# Editing a nanobody against a non-heme iron oxygenase ferredoxin subunit

The target is a non-heme iron oxygenase ferredoxin subunit from Alphaproteobacteria.

Target sequence: MERRLPQFEHASTRICAVSDIPEDDGLKVEFPDRSPLAVWLVEDKVFVTDDTCTHGQASLTDGGMLDGFIIECGLHLGAFDIRDGRVESAPCTKPLTVYAASVLDGDVYADLVTLVEIERHHG

Starting nanobody binder, numbered sequentially along the chain: QVQLVESGGGLVRTGGSLRLSCAASGSISSILKVKWYRQAPGLQREWIATIFNPDRLRYASSVEGRFTGSRENEETVYLYLNNLEPEDTAVYYCEVYILSDGKNYWGQGTQVTVSS

Folding the sequences together gives this model.
Amino acid sequence: MERRLPQFEHASTRICAVSDIPEDDGLKVEFPDRSPLAVWLVEDKVFVTDDTCTHGQASLTDGGMLDGFIIECGLHLGAFDIRDGRVESAPCTKPLTVYAASVLDGDVYADLVTLVEIERHHG
Amino acid sequence: QVQLVESGGGLVRTGGSLRLSCAASGSISSILKVKWYRQAPGLQREWIATIFNPDRLRYASSVEGRFTGSRENEETVYLYLNNLEPEDTAVYYCEVYILSDGKNYWGQGTQVTVSS
């Protein structure tokens, strides 16, 4: 069983404060040089994903609905599990990108270098 | 341009009811998702309800069982406030996501005041 590899080529970036994550939905976090991220807090665990649905261009935080660990896109009714990005319903076929995240002193961190690499490939 | 108007607020006694409405106008497609918030003086904005479609509704624990959302049509949604208490006194706002614009819009709010 392999683990996530803590490599120096991947740097953690502060994303947001845990206290900023809404109870009802996710927090959209904007960046100047990449597409937005979505940060979710469910059962006291933090998850970081892309905010853009892989089937359409819709924002998951703006136009979607979170129910448990499942985020449903409002545009085409596709759904993803926020824990690993797997597709939960059609018409989506491409998984949602999920980023390794951690909490330190009340702040959420994620691998920004990994996010940049994944963002380029997702387009 | 999209204009968003909340209405239906007012003064009501404890235990009373109100119906708030959130109406969008302008050159837009249907409202995709509506979130209701409230803000009492000196406090942070509090999320209270999300209406995603007629069958998908979520409520904050503070209002669950007392507040009910519904979609009237593509341009108007309602929030029914029942069994109101003085602690429900606030300005109520709707936030709507309009898919054709890819944007969220806020109204100016409607005041709800609950007297003992």

All structures and outcomes here are computed, not measured, and real binding may differ.

## Trial 1: L32D and R58H

Q: If we introduce L32D and R58H into the starting design, our baseline, does predicted binding go down?

A: Yes, it drops. The binder's Leu32, in CDR1, rests against target Gly63 and Gly74. Its Arg58, in CDR2, hydrogen-bonds to the backbone of target Glu23, Asp24 and Leu66 and lies against Asp24 and Met65. The variant cannot be placed reliably. Aspartate may be unwelcome on this acidic surface, and histidine may be too short, but their effects cannot be separated.

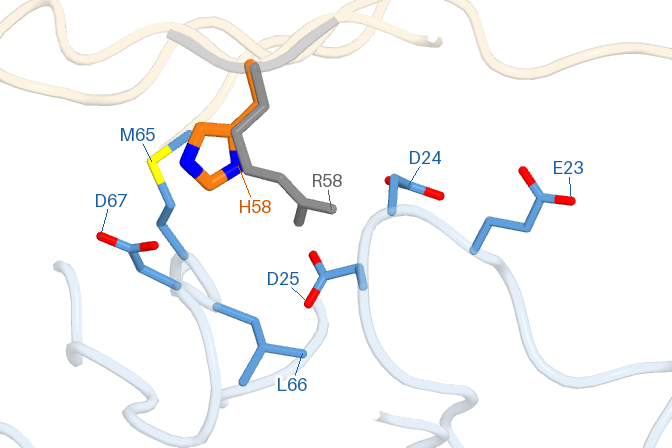
R58H near target Glu23, Asp24 and Leu66, overlaid on the baseline pose, with the old side chain gray, the new one orange and target residues blue. Each close-up shows one of several predicted models, with close polar atoms joined by dashes; the description keeps to bonds found in a majority of the models.

## Trial 2: P54N

Q: Does P54N hurt or help predicted binding?

A: It hurts. The binder's Pro54, in CDR2, has no consistent target contact, and the variant's position is uncertain, so contacts do not explain the loss. Proline restricts the backbone and may help shape this version of the loop.

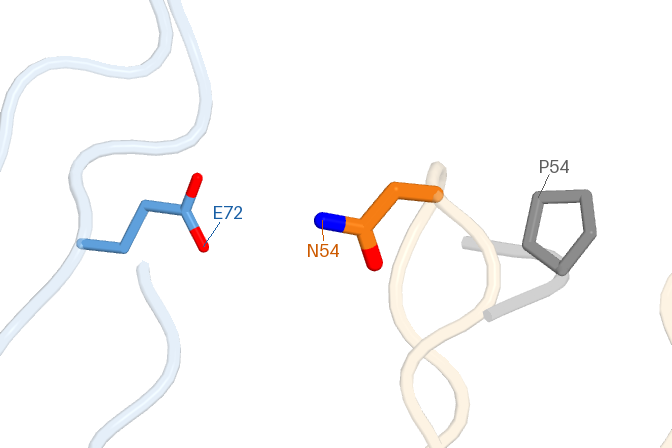
P54N and target Glu72, overlaid on the baseline pose.

## Trial 3: F52L, R56S and Y97K

Q: Do F52L, R56S and Y97K leave modelled binding intact?

A: No, they impair it. In CDR2, the binder's Phe52 covers target Gly64 and Met65, while Arg56 leans on Met65 and forms a salt bridge with Glu72. In CDR3, Tyr97 lies against target Asp62 and Gly63. No dependable pose emerges once two rings and the salt-bridging arginine are gone, and any of those changes could be responsible.

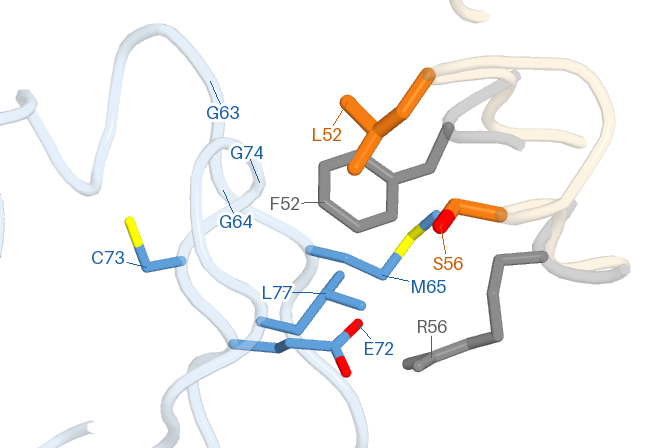
F52L and R56S with target Gly64, Met65 and Glu72.

## Trial 4: L57N and Y97T

Q: Is the variant with L57N and Y97T a weaker or stronger predicted partner?

A: Weaker, it appears. The binder's Leu57, in CDR2, only grazes target Met65, whereas Tyr97 sits against Asp62 and Gly63. The new contacts are unresolved. Threonine probably cannot cover what the ring covers, though L57N may also contribute.

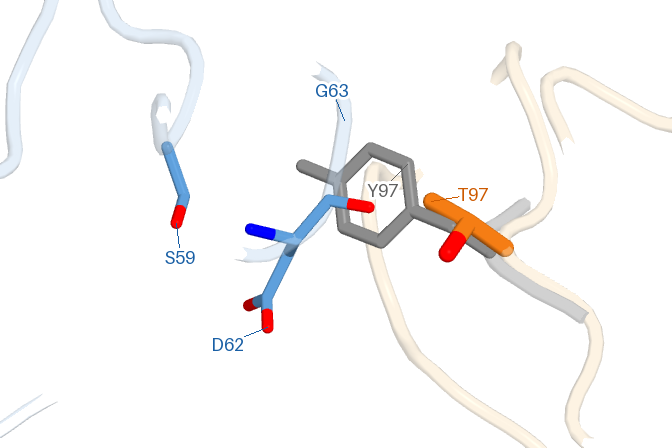
Y97T near target Asp62 and Gly63, overlaid on the baseline pose.

## Trial 5: L32N

Q: Which label fits the predicted effect of L32N: beneficial, detrimental or neutral?

A: Detrimental. The binder's Leu32 fits against target Gly63 and Gly74, and with asparagine there the complex has no clear arrangement. Glycines leave backbone exposed for close packing, and a small amide may cover it less well.

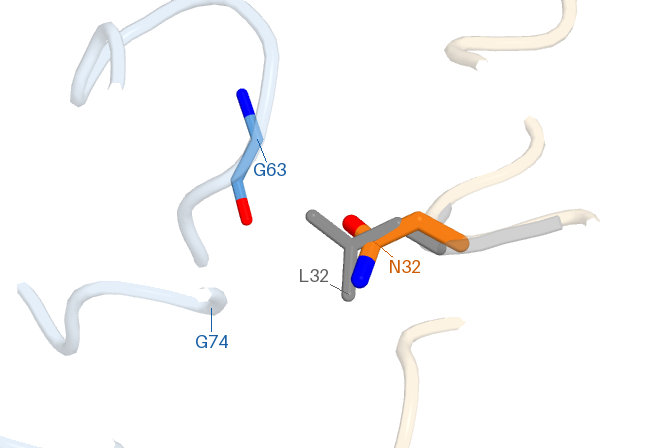
L32N beside target Gly63 and Gly74, overlaid on the baseline pose.

## Trial 6: T50S and L99I

Q: If we introduce T50S and L99I, does predicted binding go down?

A: Yes, it falls. The binder's Thr50, in CDR2, brushes target Asp24 and Met65, and Leu99, in CDR3, meets target Leu75. The variant finds no convincing placement. Losing a methyl group or moving a branch point could loosen the fit, but neither edit is tested alone.

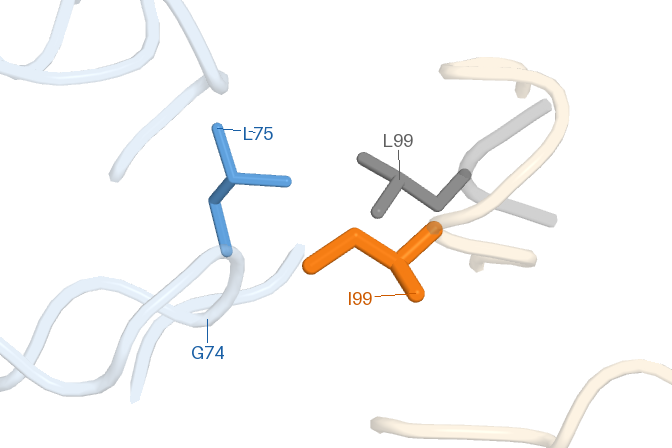
L99I with target Gly74 and Leu75.

## Trial 7: K33R

Q: Does K33R hurt or help modelled binding?

A: It hurts. The binder's Lys33, in CDR1, forms a salt bridge with target Asp25 and hydrogen-bonds to the backbone of Thr61, Asp62 and Gly64. Arginine keeps the charge, yet the pose is uncertain. Lysine's compact tip may fit among these oxygens in a way that a broad, flat guanidinium group cannot.

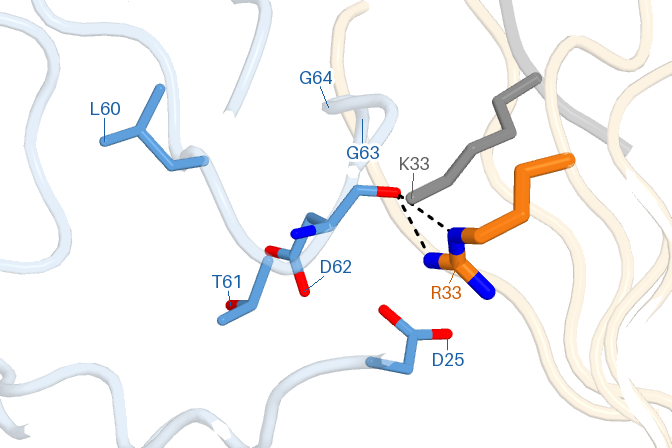
K33R with target Asp25, Thr61, Asp62 and Gly64.

## Trial 8: K35R

Q: Does K35R leave predicted binding intact?

A: No, it impairs it. The binder's Lys35, in CDR1, pairs with the negative charge of target Asp24. The arginine variant cannot be positioned with confidence, suggesting that size and shape matter here as well as charge.

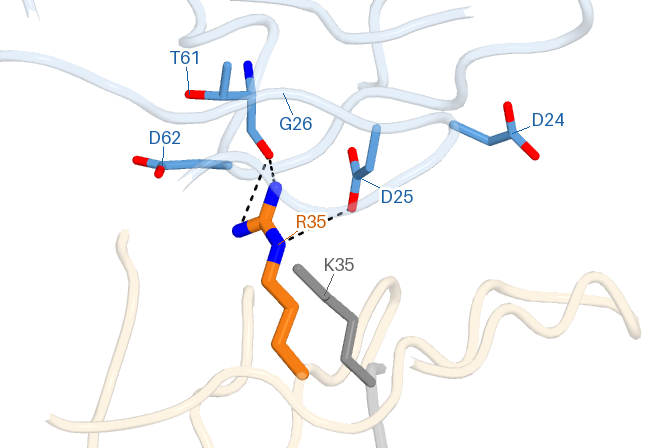
K35R near target Asp24 and Asp25.

## Trial 9: K35R, R56H and Y97S

Q: Is the variant with K35R, R56H and Y97S a weaker or stronger partner in the model?

A: Weaker, it appears. The edits replace the binder's salt-bridge partners for target Asp24 and Glu72, plus the ring against Asp62 and Gly63. No reliable pose results. K35R is already unfavorable alone, so this says little about the other two.

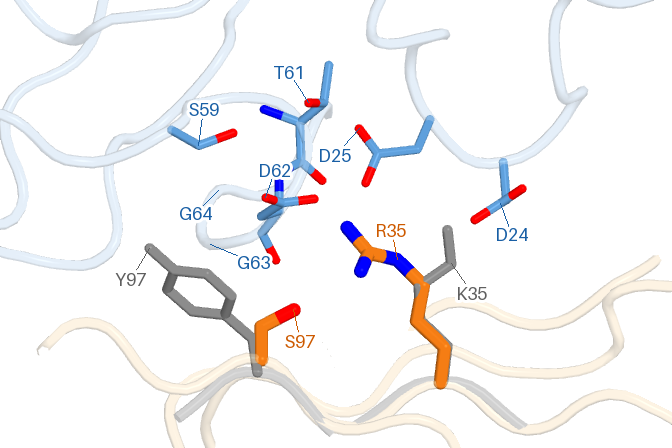
K35R and Y97S near target Asp24, Asp62 and Gly63, overlaid on the baseline pose.

## Trial 10: L32H and L57T

Q: Are L32H and L57T together predicted to be beneficial, detrimental or neutral?

A: Detrimental. The binder's Leu32 contacts target Gly63 and Gly74, while Leu57 only skims Met65. Where their replacements sit is unclear, so the contacts cannot tell us which edit costs more.

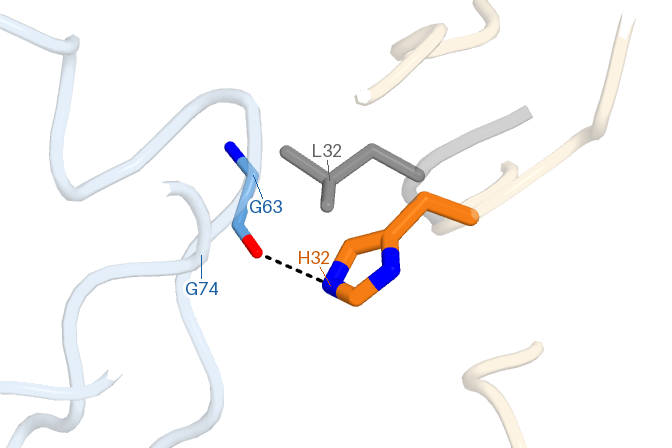
L32H with target Gly63 and Gly74.

## Trial 11: R58Y

Q: If we introduce R58Y, does computed binding go down?

A: Yes, it drops. The binder's Arg58 donates hydrogen bonds to the backbone of target Glu23, Asp24 and Leu66. The tyrosine variant has no settled placement. A rigid, neutral ring with one hydroxyl is probably a poor substitute for a flexible, positive donor.

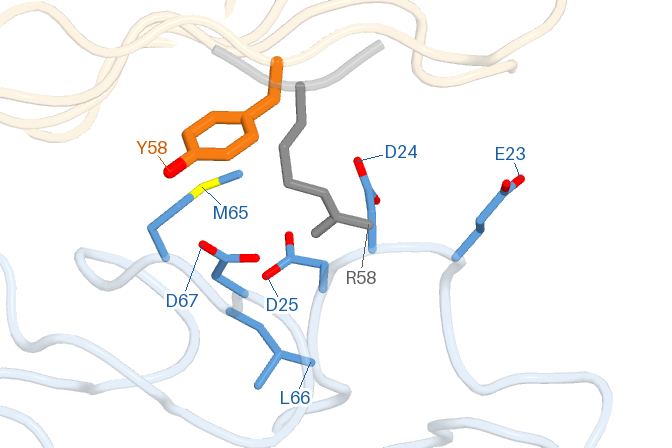
R58Y with target Glu23, Asp24, Met65 and Leu66.

## Trial 12: R56H and Y97Q

Q: Do R56H and Y97Q hurt or help predicted binding?

A: They hurt badly. The binder's Arg56 reaches across target Met65 to Glu72, and Tyr97 covers Asp62 and Gly63. The variant's contacts cannot be established. Histidine is shorter than arginine and mostly uncharged, and glutamine lacks an aromatic face, so both may contribute.

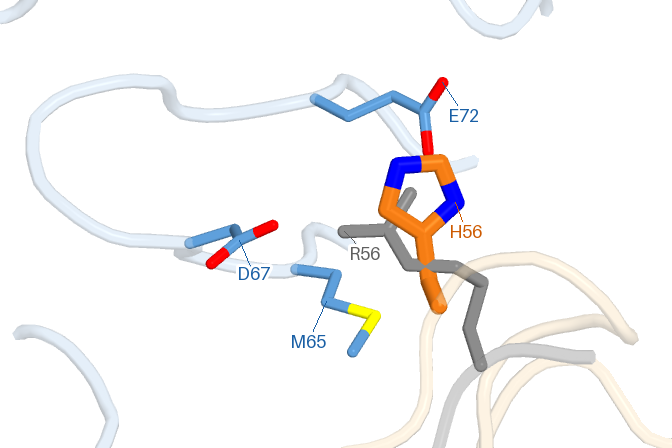
R56H with target Met65, Asp67 and Glu72.

## Trial 13: N53F and P54N

Q: Do N53F and P54N leave modelled binding intact?

A: Yes, and they improve it. Neither of the binder's original CDR2 residues, Asn53 and Pro54, keeps a regular contact. Now Phe53 nestles against target Gly64, Met65, Glu72, Gly74 and Leu77, while Asn54 just brushes Met65.

A large nonpolar ring suits exposed glycines flanked by methionine and leucine. Since P54N alone is unfavorable, Phe53 probably drives the gain, although it may need its new neighbor. Both edits enter the baseline.

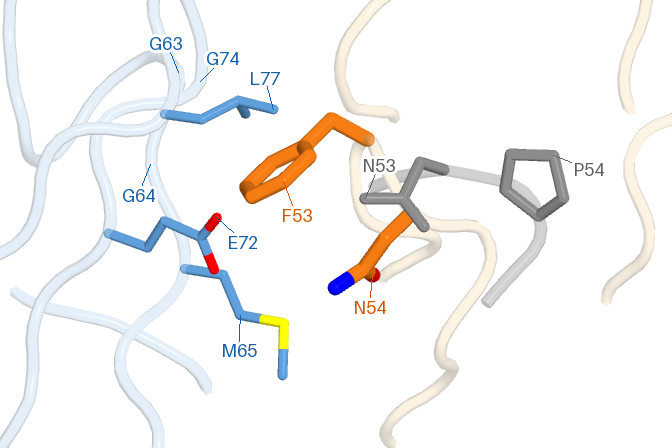
N53F and P54N with target Gly64, Met65, Glu72, Gly74 and Leu77.

## Trial 14: K33N and T50H

Q: Is the variant with K33N and T50H a weaker or stronger predicted partner?

A: Much weaker, it appears. In the updated baseline, the binder's Lys33 pairs with target Asp25, bonds to the backbone of Thr61 and Gly64, and touches Gly63. Thr50 hydrogen-bonds to target Asp24 and sits against it. The variant yields no trustworthy pose. Asparagine lacks lysine's charge and reach, and histidine may crowd Asp24.

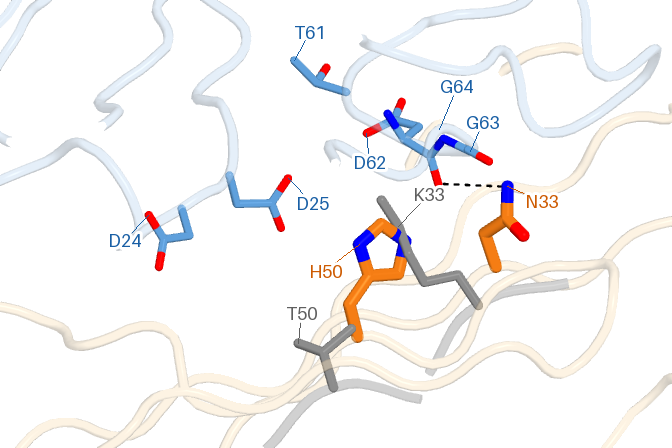
K33N and T50H with target Asp24, Asp25, Thr61 and Gly64.

## Trial 15: R58K

Q: Is the predicted effect of R58K beneficial, detrimental or neutral?

A: Strongly detrimental. The binder's Arg58 now bonds to the backbone of target Asp24 and Leu66 and rests on Asp24. With lysine, the placement is doubtful. Keeping the charge is not enough in this baseline, perhaps because these surroundings favor arginine's wider span.

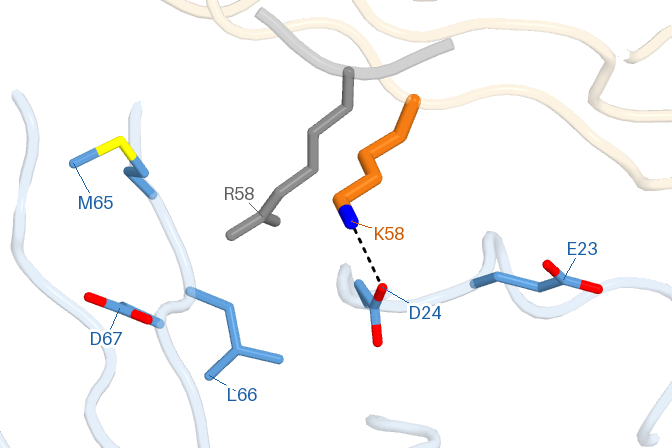
R58K with target Asp24, Met65 and Leu66.

## Trial 16: R58H

Q: If we introduce R58H alone, does predicted binding go down?

A: Yes, sharply, and no clear pose emerges. Histidine probably lacks the length and charge to replace the binder's Arg58 between the backbone oxygens of target Asp24 and Leu66.

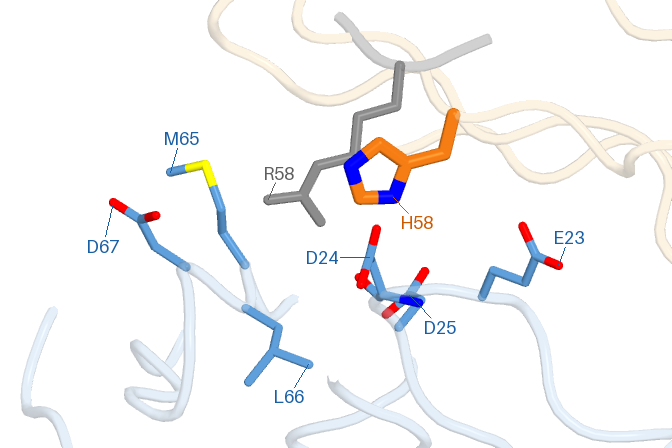
R58H near target Asp24 and Leu66.

## Trial 17: K35Y and Y97H

Q: Do K35Y and Y97H hurt or help computed binding?

A: They hurt greatly. In this baseline, the binder's Lys35 forms its salt bridge with target Asp25, and Tyr97 still lies on Asp62 and Gly63. The new arrangement is unresolved. Removing a positive charge beside an acidic loop is a plausible cause, but the smaller ring at 97 may matter too.

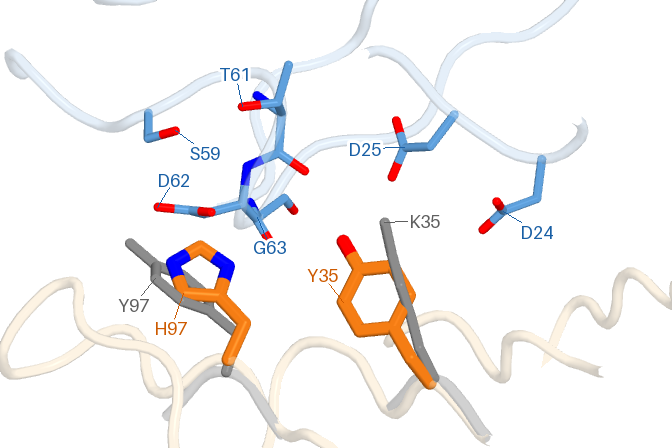
K35Y and Y97H near target Asp25, Asp62 and Gly63, overlaid on the baseline pose.

## Trial 18: N104H

Q: Does N104H leave predicted binding intact?

A: Yes, and it improves it. The binder's Asn104, in CDR3, hydrogen-bonds to target Asp62. His104 keeps that bond and also presses against Asp62. The gain likely comes from adding a ring's contact surface without giving up the donor. N104H joins the baseline.

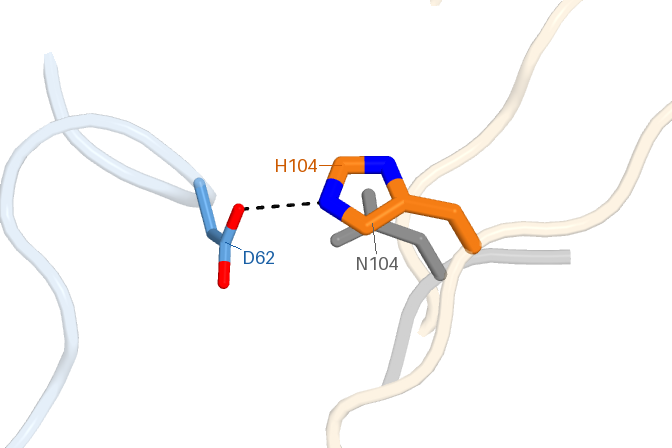
N104H with target Asp62.

## Trial 19: L32H, F52M and R58K

Q: Is the variant with L32H, F52M and R58K a weaker or stronger predicted partner?

A: Stronger, it appears. The binder's Leu32 touches only target Gly63 in the baseline, whereas His32 lies against Gly63 and Gly74 and hydrogen-bonds to the backbone of both. Met52 takes over Phe52's contact with target Met65. Lys58 retains the backbone bonds to target Asp24 and Leu66, but no longer rests on Asp24.

Elsewhere, the binder's Thr50 leaves target Asp24 for Met65, framework residue Trp47 loses its hydrogen bond to Asp24, and Arg56 regains its salt bridge with Glu72.

The new histidine bonds offer a plausible explanation, but no single edit can take the credit. L32H is unfavorable alongside L57T, as is R58K alone, so their value seems to depend on context. All three edits are kept.

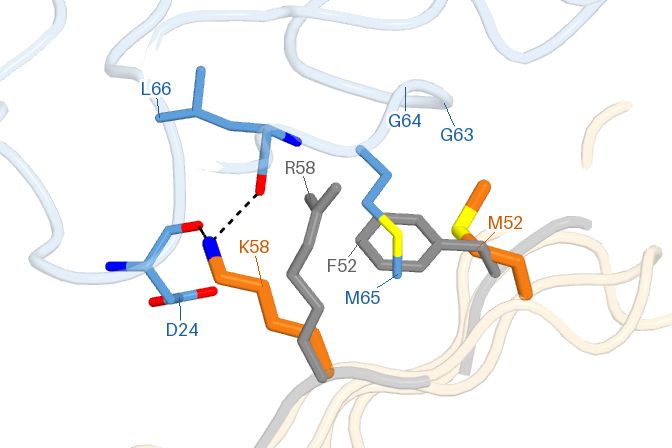
R58K and F52M with target Asp24, Met65 and Leu66, the old binder overlaid on the new pose.

## The best design overall

The trial 19 variant carries L32H, F52M, N53F, P54N, R58K and N104H. It is predicted to bind far better than the starting design, with moderate confidence in the modelled interface.

Final sequence: QVQLVESGGGLVRTGGSLRLSCAASGSISSIHKVKWYRQAPGLQREWIATIMFNDRLKYASSVEGRFTGSRENEETVYLYLNNLEPEDTAVYYCEVYILSDGKHYWGQGTQVTVSS

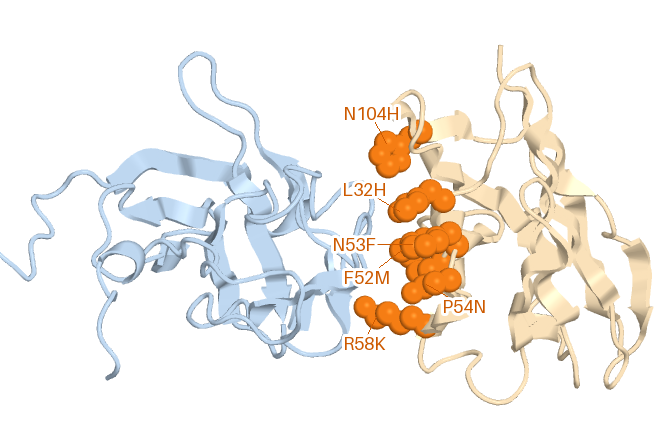
The whole final complex, with the target pale blue, the binder pale orange and side chains that differ from the start as orange spheres.

## What this target wants from a binder

The predictions favor positive side chains facing the target's acidic residues and exposed backbone. The binder's Lys33 pairs with target Asp25 and bonds to the Thr61 and Gly64 backbone, Lys35 pairs with Asp24 and Asp25, and Arg56 with Asp67 and Glu72. Binder position 58 appears to need a long, positive donor for the Asp24 and Leu66 backbone. Arginine serves, and lysine is favored only in the final combination.

They also favor rings and nonpolar surface. The binder's Phe53 covers target Gly74 and Leu77, Thr50 and Met52 meet Met65, Tyr97 lies over Asp62 and Gly63, and Trp47 rests on Asp24. Histidine combines packing with hydrogen bonding at binder position 104 and, in the final setting, at 32.

The predictions argue against arginine at binder positions 33 and 35, histidine or tyrosine at 58, asparagine at 32, and P54N alone. Replacing Arg56 or Tyr97 also looks risky, although both are changed only alongside other edits.